The target is a DUF4864 domain-containing protein from Rhodobacterales, and the sequence here may be a single domain of it. Its binding site is a largely helical surface bordered by strands and loops, and the binder is a 123-residue nanobody.

Target sequence: MRYFILSLIFVLGLSGGAKADEAALRAVISSQIEAFLAEDVDRAYSFASPFIQRKFGTPETFGTMVREGYPMVWRPSDVTFLDAEVIAGKLWQSVMVRGPAGKAWIVDYEMVELEDGWKINGVQVRAAPEVAA

Starting nanobody: EVQLLESGGGEVQPGGSLRLSCAASGFTLDNDDMSWYRQAPGKQREWVSIIFSDGVTIYAESVKGRFTISRDNAKNTLYLQMSSLRAEDTAVYYCARWEHSGDREYPGNKEYWGQGTLVTVKP

Here is the predicted structure of the unmutated complex.
């Protein structure tokens, strides 16, 4: 009898962690991508957490950083949301994109929930497995 | 444990040059994003430049073409090479570490600041 209870708690904890937040995470990330595509750096900056905002100081600096340093985040296509994971107490949403040079990337977004909603607190980019066009 | 120590500030004539150093200890600085800020008396702290862990550098418009951010991984030291200095560059300069950018697998979104080094551009 005790094994049933422990197993159910473990399974529910793993499967339930991201379900309630999935639509909100997708909406924030999609809205930032839309803002970049529209060259609306003020709006894109508004989805960044206070930590990221302090790191770059202004929307103009933030926008320049993304445009010059991370073209796959600035001009993504073929956007596909992958799984969200909790790693070391942080919520990561992975997104597969195609950059403007045609290469596939996985962009890992660290998401934090603040009083005014979910914000992007970090981004890491890694090569995706090759996907035939 | 994590420490950032700026040095190289001083007095300089207009048009002169200085190189600021930020000696890092307690971490390997090439794994994180590192930046320079400055604060003139009576003003808010102002972003100057950032170098990302992958080597990309970005500058504030007011210093673009005059300042160069770099790092020496063997010395674990961040640099700001300043040239064509002007009176408005007079400020205390701070280096900053942005821990989160380099390590997905460990918790951390901490920012660390040095104590600052004063740069005075004489009138």
């Amino acid at each position: 009898m005790r094994y049933f209870i422990l197993s159910l708690i473990f399974v529910l904890g793993l499967s339930g962690g991201a379900k309630a937040d999935e639509a909100a995470l997708r909406a924030v990330i999609s809205s930032q991508i839309e803002a970049f595509l529209a060259e609306d750096v003020d709006r894109a900056y508004s989805f960044a957490s206070p930590f990221i905002q302090r790191k770059f100081g202004t929307p103009e600096t933030f926008g320049t950083m993304v445009r010059e340093g991370y073209p796959m985040v600035w001009r993504p296509s073929d956007v596909t949301f992958l799984d969200a994971e909790v790693i070391a107490g942080k919520l990561w949403q992975s997104v597969m994109v195609r950059g403007p040079a045609g290469k596939a990337w996985i962009v890992d977004y660290e998401m934090v929930e603040l009083e005014d909603g979910w914000k992007i607190n970090g981004v890491q980019v890694r090569a995706a497995p090759e996907v035939a066009a | 444990e994590v420490q950032l120590l700026e040095s190289g500030g001083g007095e300089v004539q207009p048009g002169g040059s200085l190189r600021l150093s930020c000696a890092a200890s307690g971490f390997t600085l090439d794994n994180d994003d590192m930046s320079w800020y400055r604060q003139a008396p009576g003003k808010q702290r102002e972003w100057v430049s950032i170098i990302f862990s992958d080597g990309v550098t970005i500058y504030a418009e007011s210093v673009k073409g005059r300042f160069t951010i770099s790092r020496d991984n063997a010395k674990n030291t961040l640099y700001l090479q300043m040239s064509s200095l002007r009176a408005e560059d007079t400020a205390v300069y701070y280096c900053a570490r942005w821990e989160h950018s380099g390590d997905r697998e460990y918790p951390g979104n901490k920012e660390y600041w040095g104590q600052g080094t004063l740069v005075t551009v004489k009138p």

On the target, the basic residues R54 and K55 lie between the aromatic F51 and F56, with M65, G69 and Y70 further along. In the starting complex, the binder's CDR3 covers the F51 side, while CDR2 and the framework cover the F56 side. Nothing here is measured at the bench: every structure and every outcome is a computed prediction.

The first variant is I50V+G102N. Binder I50, in CDR2, rests against target K55 and F56, and G102, in CDR3, grazes target Q124. Set against the starting design, its predicted affinity comes out behind. V50 has no steady contact, N102 still only grazes Q124, and the shifted pose loses the salt bridge from binder D33 to target K55. That rearrangement may explain the decline, but neither substitution is tested alone.

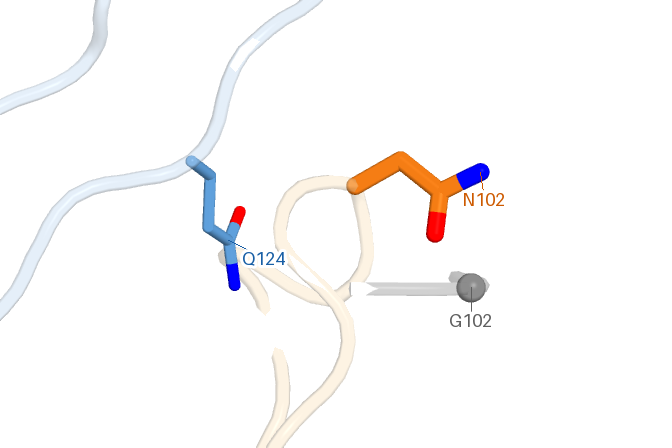
G102N near target Q124, with the old binder laid onto the new pose; the old side chain is gray, the new one orange and the target blue. Dashes in these pictures mark polar contacts in a single prediction; the text goes by what most predictions agree on, which may be fewer bonds.

Next is N109F, at a CDR3 position where asparagine lies against target F51. With N109F, the modelled complex seems more tightly bound. The phenylalanine reaches target P50 and R54 as well as F51, and the pose shifts, costing binder R104 its salt bridges to target E85 and D108. The ring probably helps in this setting by covering more nonpolar surface than the small amide. This variant becomes the running best.

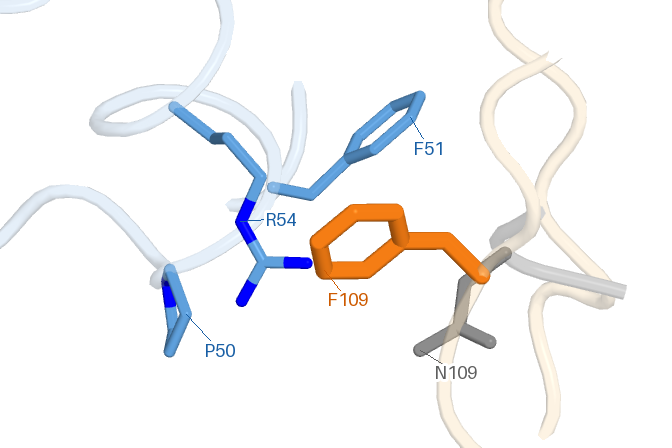
N109F with target P50, F51 and R54, the old binder laid onto the new pose.

W98F+F109N changes two CDR3 aromatics: W98 contacts target F51, R54 and K55, and F109 contacts target P50, F51 and R54. Predicted target binding is greatly diminished. F98 keeps the same partners, while N109 touches only F51. Shrinking both side chains may leave this patch thinly covered, though their shares of the loss cannot be separated. The N109F design stays in place.

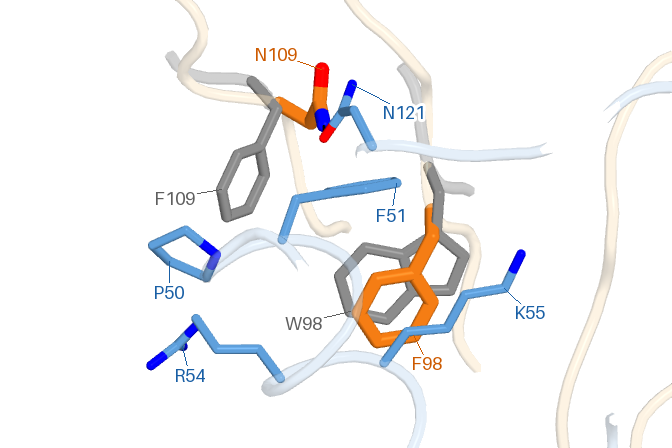
W98F+F109N with target P50, F51, R54, K55 and N121.

W98Y+G102Y puts tyrosine in place of the same tryptophan and of a glycine that now brushes target G89 and K90. The pair is expected to leave the binder holding the target far less tightly. No reliable pose emerges, so there are no new contacts to read. Tyrosine may be a poor match for the broad indole, or the loop may need the flexibility of glycine.

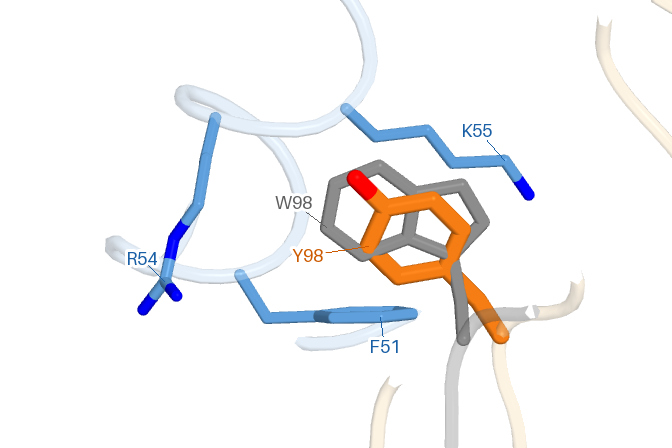
W98Y with target F51, R54 and K55.

In I58V+P107Y, the CDR2 isoleucine sits against target M65, E68 and G69, while the CDR3 proline has no lasting contact. Set against the running best, the computed affinity comes out ahead. V58 keeps only M65, but Y107 lies against target P50, V112 and L114 and forms hydrogen bonds to target S49 and the F51 backbone. Tyrosine suits such a spot, offering a ring to nonpolar neighbors and a hydroxyl to polar ones. It is a plausible source of the gain, although binder V56 also settles onto target G69 and Y70 as the pose shifts. Both substitutions are carried forward.

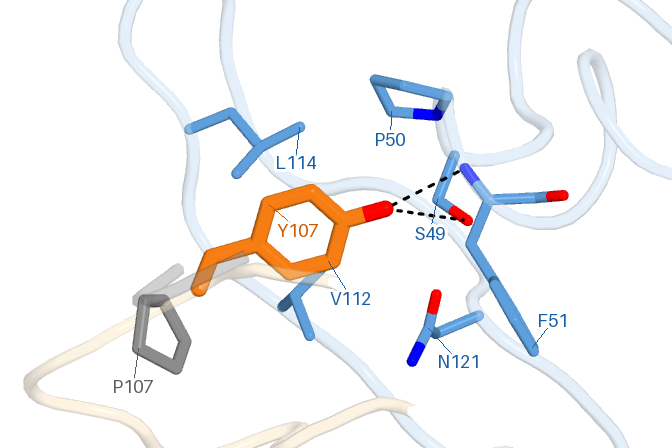
P107Y with target S49, P50, F51, V112, L114 and N121.

E111D shortens a CDR3 glutamate that lies along target R54 and forms a salt bridge with it. With E111D, the modelled complex seems much more loosely bound. The binder adopts a different pose, in which D111 pairs with target K55. Since the charge is unchanged, the likely issue is geometry: one methylene fewer may make R54 harder to engage without moving the rest of the interface.

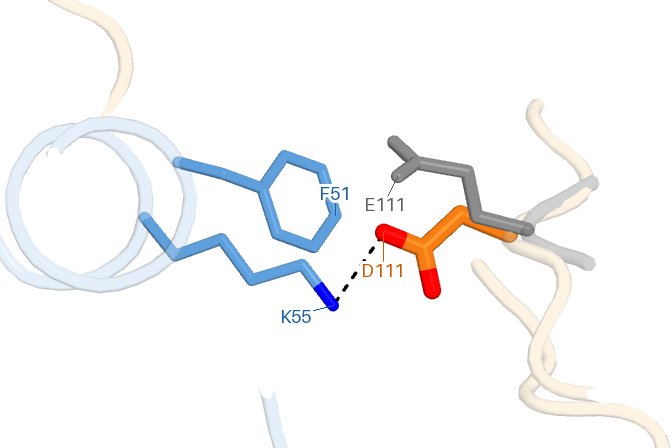
E111D with target F51 and K55, the old binder laid onto the new pose.

E111W replaces that same partner of target R54 with a large, neutral aromatic. Predicted binding is sharply diminished, and the binder cannot be placed with confidence. Tryptophan can stack against arginine in other settings, but here the missing charge, the added bulk or both appear to outweigh that possibility. The running best keeps E111.

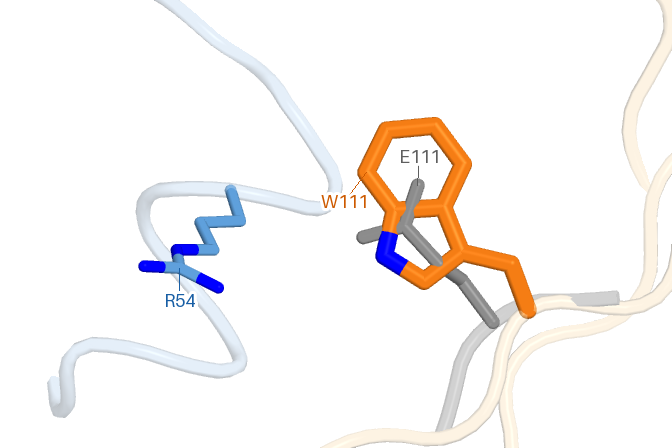
E111W with target R54.

F109H+E111D alters two neighbors of target R54: the phenylalanine that also covers target P50 and F51, and the salt-bridging glutamate. The prediction is that they leave the binder attached less tightly. H109 only skims R54, while D111 does form the salt bridge in a shifted pose, and binder R104 loses its bridge to target D21. Aspartate can therefore reach R54, perhaps at a cost elsewhere. The contacts do not settle why this pair suffers less than E111D alone.

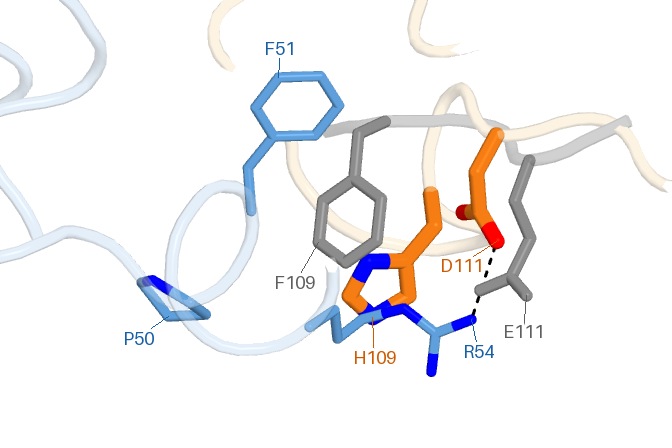
F109H+E111D with target P50, F51 and R54.

W98A+S101W removes the indole from target F51, R54 and K55 and adds one at a CDR3 serine that lightly touches target K90. Against the running best, the predicted affinity comes out far behind. The pose is different, and neither new residue holds a steady contact. A tryptophan elsewhere in the loop apparently does not make up for the one removed.

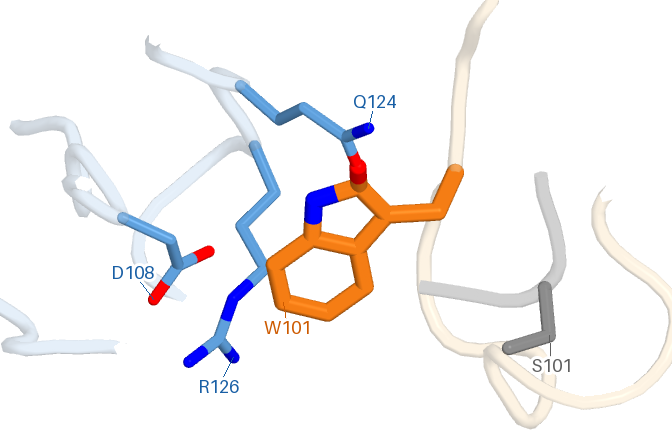
S101W with target D108, Q124 and R126, the old binder laid onto the new pose.

D33N+D103K changes two aspartates: D33 in CDR1 forms a salt bridge with target K55, and D103 in CDR3 brushes target G89 and K90. With this pair, the computed complex seems far more loosely bound. No dependable pose is found. Asparagine cannot supply the charge that pairs with K55, and a lysine near target K90 could be repelled, so either change may contribute.

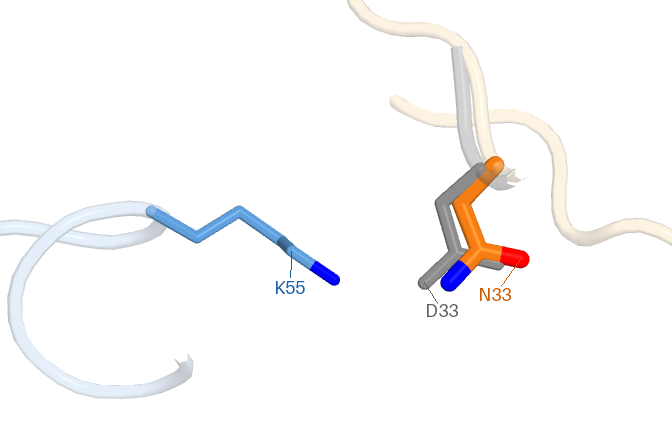
D33N with target K55, the variant laid onto the earlier design's pose.

V56D+S101Q replaces a CDR2 valine resting on target G69 and Y70, along with the serine at the edge of target K90. Target binding is predicted to be strongly diminished, with no trustworthy pose. Pressing a carboxylate against a glycine and an aromatic ring would probably strip it of water without offering a countercharge, although a role for Q101 cannot be excluded.

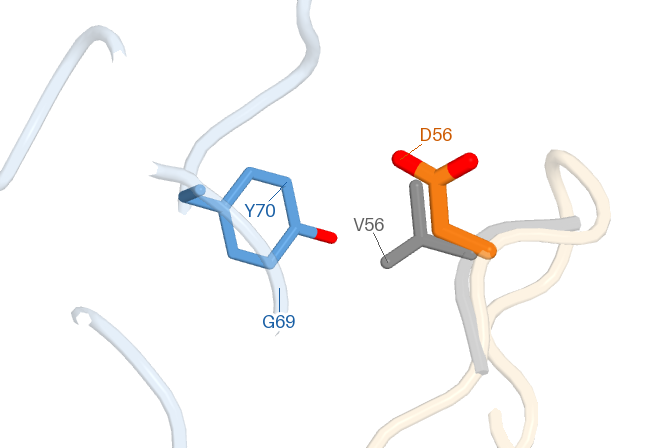
V56D with target G69 and Y70, the variant laid onto the earlier design's pose.

F52Y+W98D involves both sides of the site. Binder F52, in CDR2, nestles among target F56, M65 and Y70, while W98 covers target F51, R54 and K55. The pair is expected to leave the binder gripping the target much less tightly. The pose is again uncertain. Trading a broad ring for a small acid seems the larger disruption, but the effect of the added hydroxyl at position 52 remains unknown.

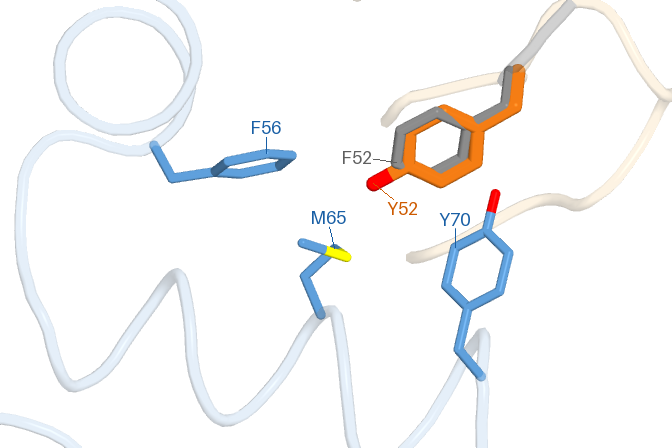
F52Y with target F56, M65 and Y70, the variant laid onto the earlier design's pose.

S53T+V58Q falls within CDR2, where S53 has no regular contact and V58 touches target M65. Its modelled affinity comes out well behind that of the running best. The binder takes a different pose, with Q58 against target T61 and T53 still without a steady partner. A longer, polar side chain may suit the methionine less well than valine or isoleucine does, and threonine could also alter the loop's shape.

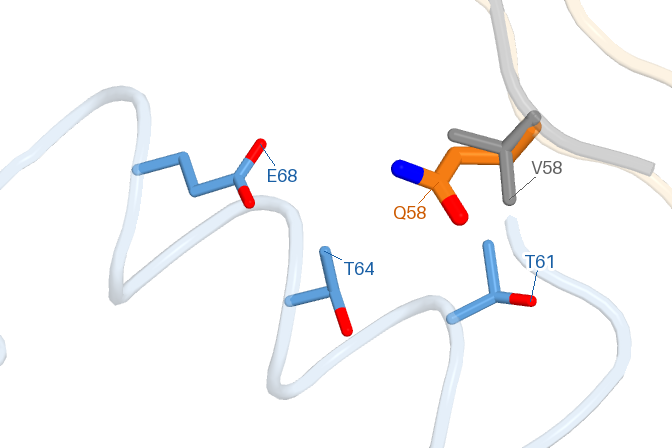
V58Q with target T61, T64 and E68, the old binder laid onto the new pose.

E99Q+E111S neutralizes two CDR3 glutamates, E99 grazing target F51 and E111 paired with target R54. With these substitutions, the predicted complex seems much more loosely bound. Neither new residue keeps a steady contact, and binder H100 moves off target F51 onto target K90 and E110. Loss of the R54 salt bridge is a likely contributor, in keeping with the other substitutions at binder position 111.

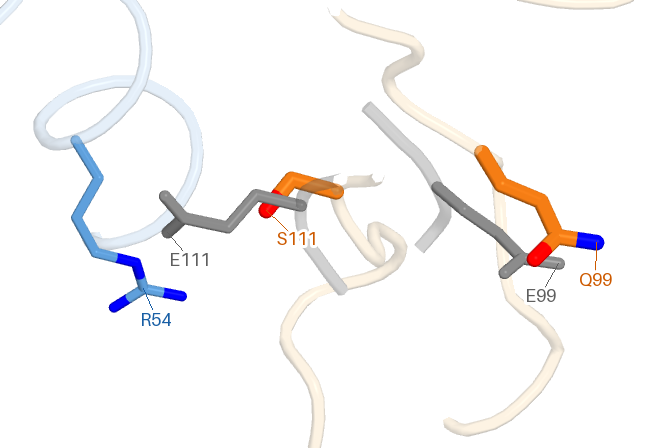
E99Q+E111S with target R54.

I50T+F109N replaces the isoleucine against target K55 and F56 and the phenylalanine against target P50, F51 and R54. Predicted target binding is enhanced. T50 only grazes F56 and N109 touches only F51, so their own contacts do not explain the result. As the pose shifts, binder H100 gains a hydrogen bond to the backbone of target N121. Binder Y106 picks up target P50 and a hydrogen bond to the F51 backbone, while binder Y107 lets go of target S49 and P50. The benefit may come from this reseating of CDR3, and neither substitution can be credited alone. The pair is carried into the running best.

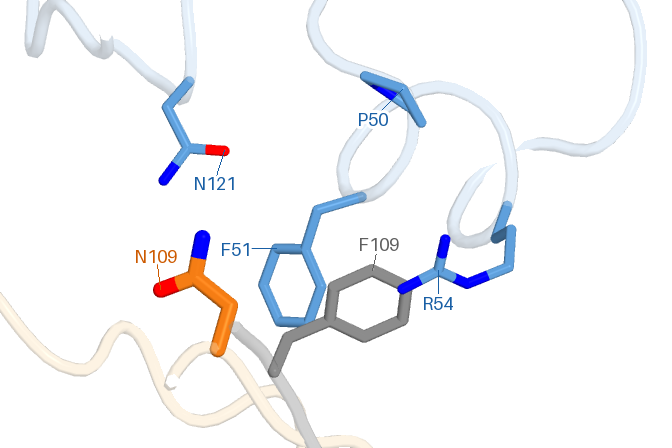
F109N with target P50, F51, R54 and N121.

W98Q+G102W exchanges the tryptophan over target F51, R54 and K55 for glutamine and enlarges the glycine beside target G89 and K90. By prediction, the pair leaves the binder holding on far less tightly. The pose is different, and neither new residue makes a lasting contact. Loss of the indole is again a plausible cause, possibly compounded by bulk at position 102. Neither substitution is kept.

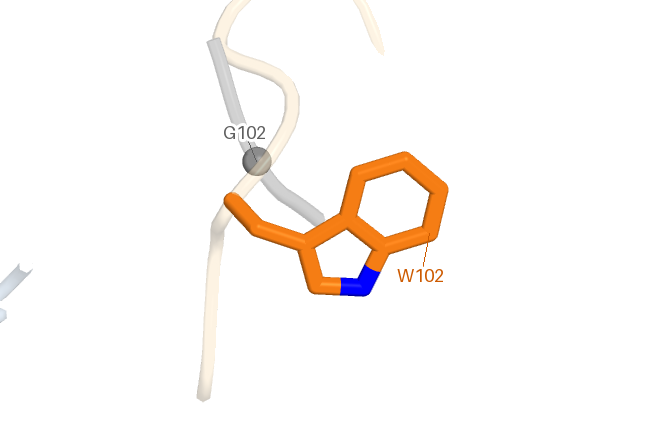
G102W, with the old binder laid onto the new pose and no target residue near enough to draw.

The best design overall is I50T+I58V+P107Y, with position 109 back at its original asparagine. Its predicted binding is far better than that of the starting nanobody, and its interface is modelled with confidence.

Final nanobody: EVQLLESGGGEVQPGGSLRLSCAASGFTLDNDDMSWYRQAPGKQREWVSTIFSDGVTVYAESVKGRFTISRDNAKNTLYLQMSSLRAEDTAVYYCARWEHSGDREYYGNKEYWGQGTLVTVKP

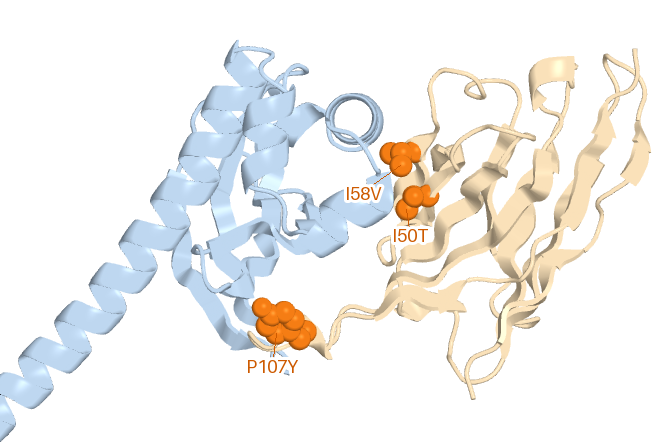
The whole final complex, with the target pale blue, the binder pale orange and the side chains that differ from the start as orange spheres.

The predictions favor a binder that meets target F51, R54 and K55 with a broad aromatic flanked by acids: tryptophan at 98, glutamate at 111 for R54, and aspartate at 33 for K55. The evidence is most direct for E111, where single substitutions are costly. Every replacement of W98 also fares much worse, though always alongside a second change.

On one side, the favored design places a CDR3 tyrosine against target P50, V112 and L114, hydrogen-bonded to the F51 backbone. Binder Y106 ultimately fills that role, with H100 bonding to target K55, E110 and N121. On the other side, nonpolar binder residues W47, F52, V56 and V58 cover target F56, T61, M65, G69 and Y70. Binder positions 50 and 109 appear to depend on context, so they are best judged by how the whole interface settles. The predictions argue against shrinking W98, shortening or neutralizing E111 and, less certainly, removing the charge of D33, putting polar residues at 56 or 58, or adding bulk at 101 and 102.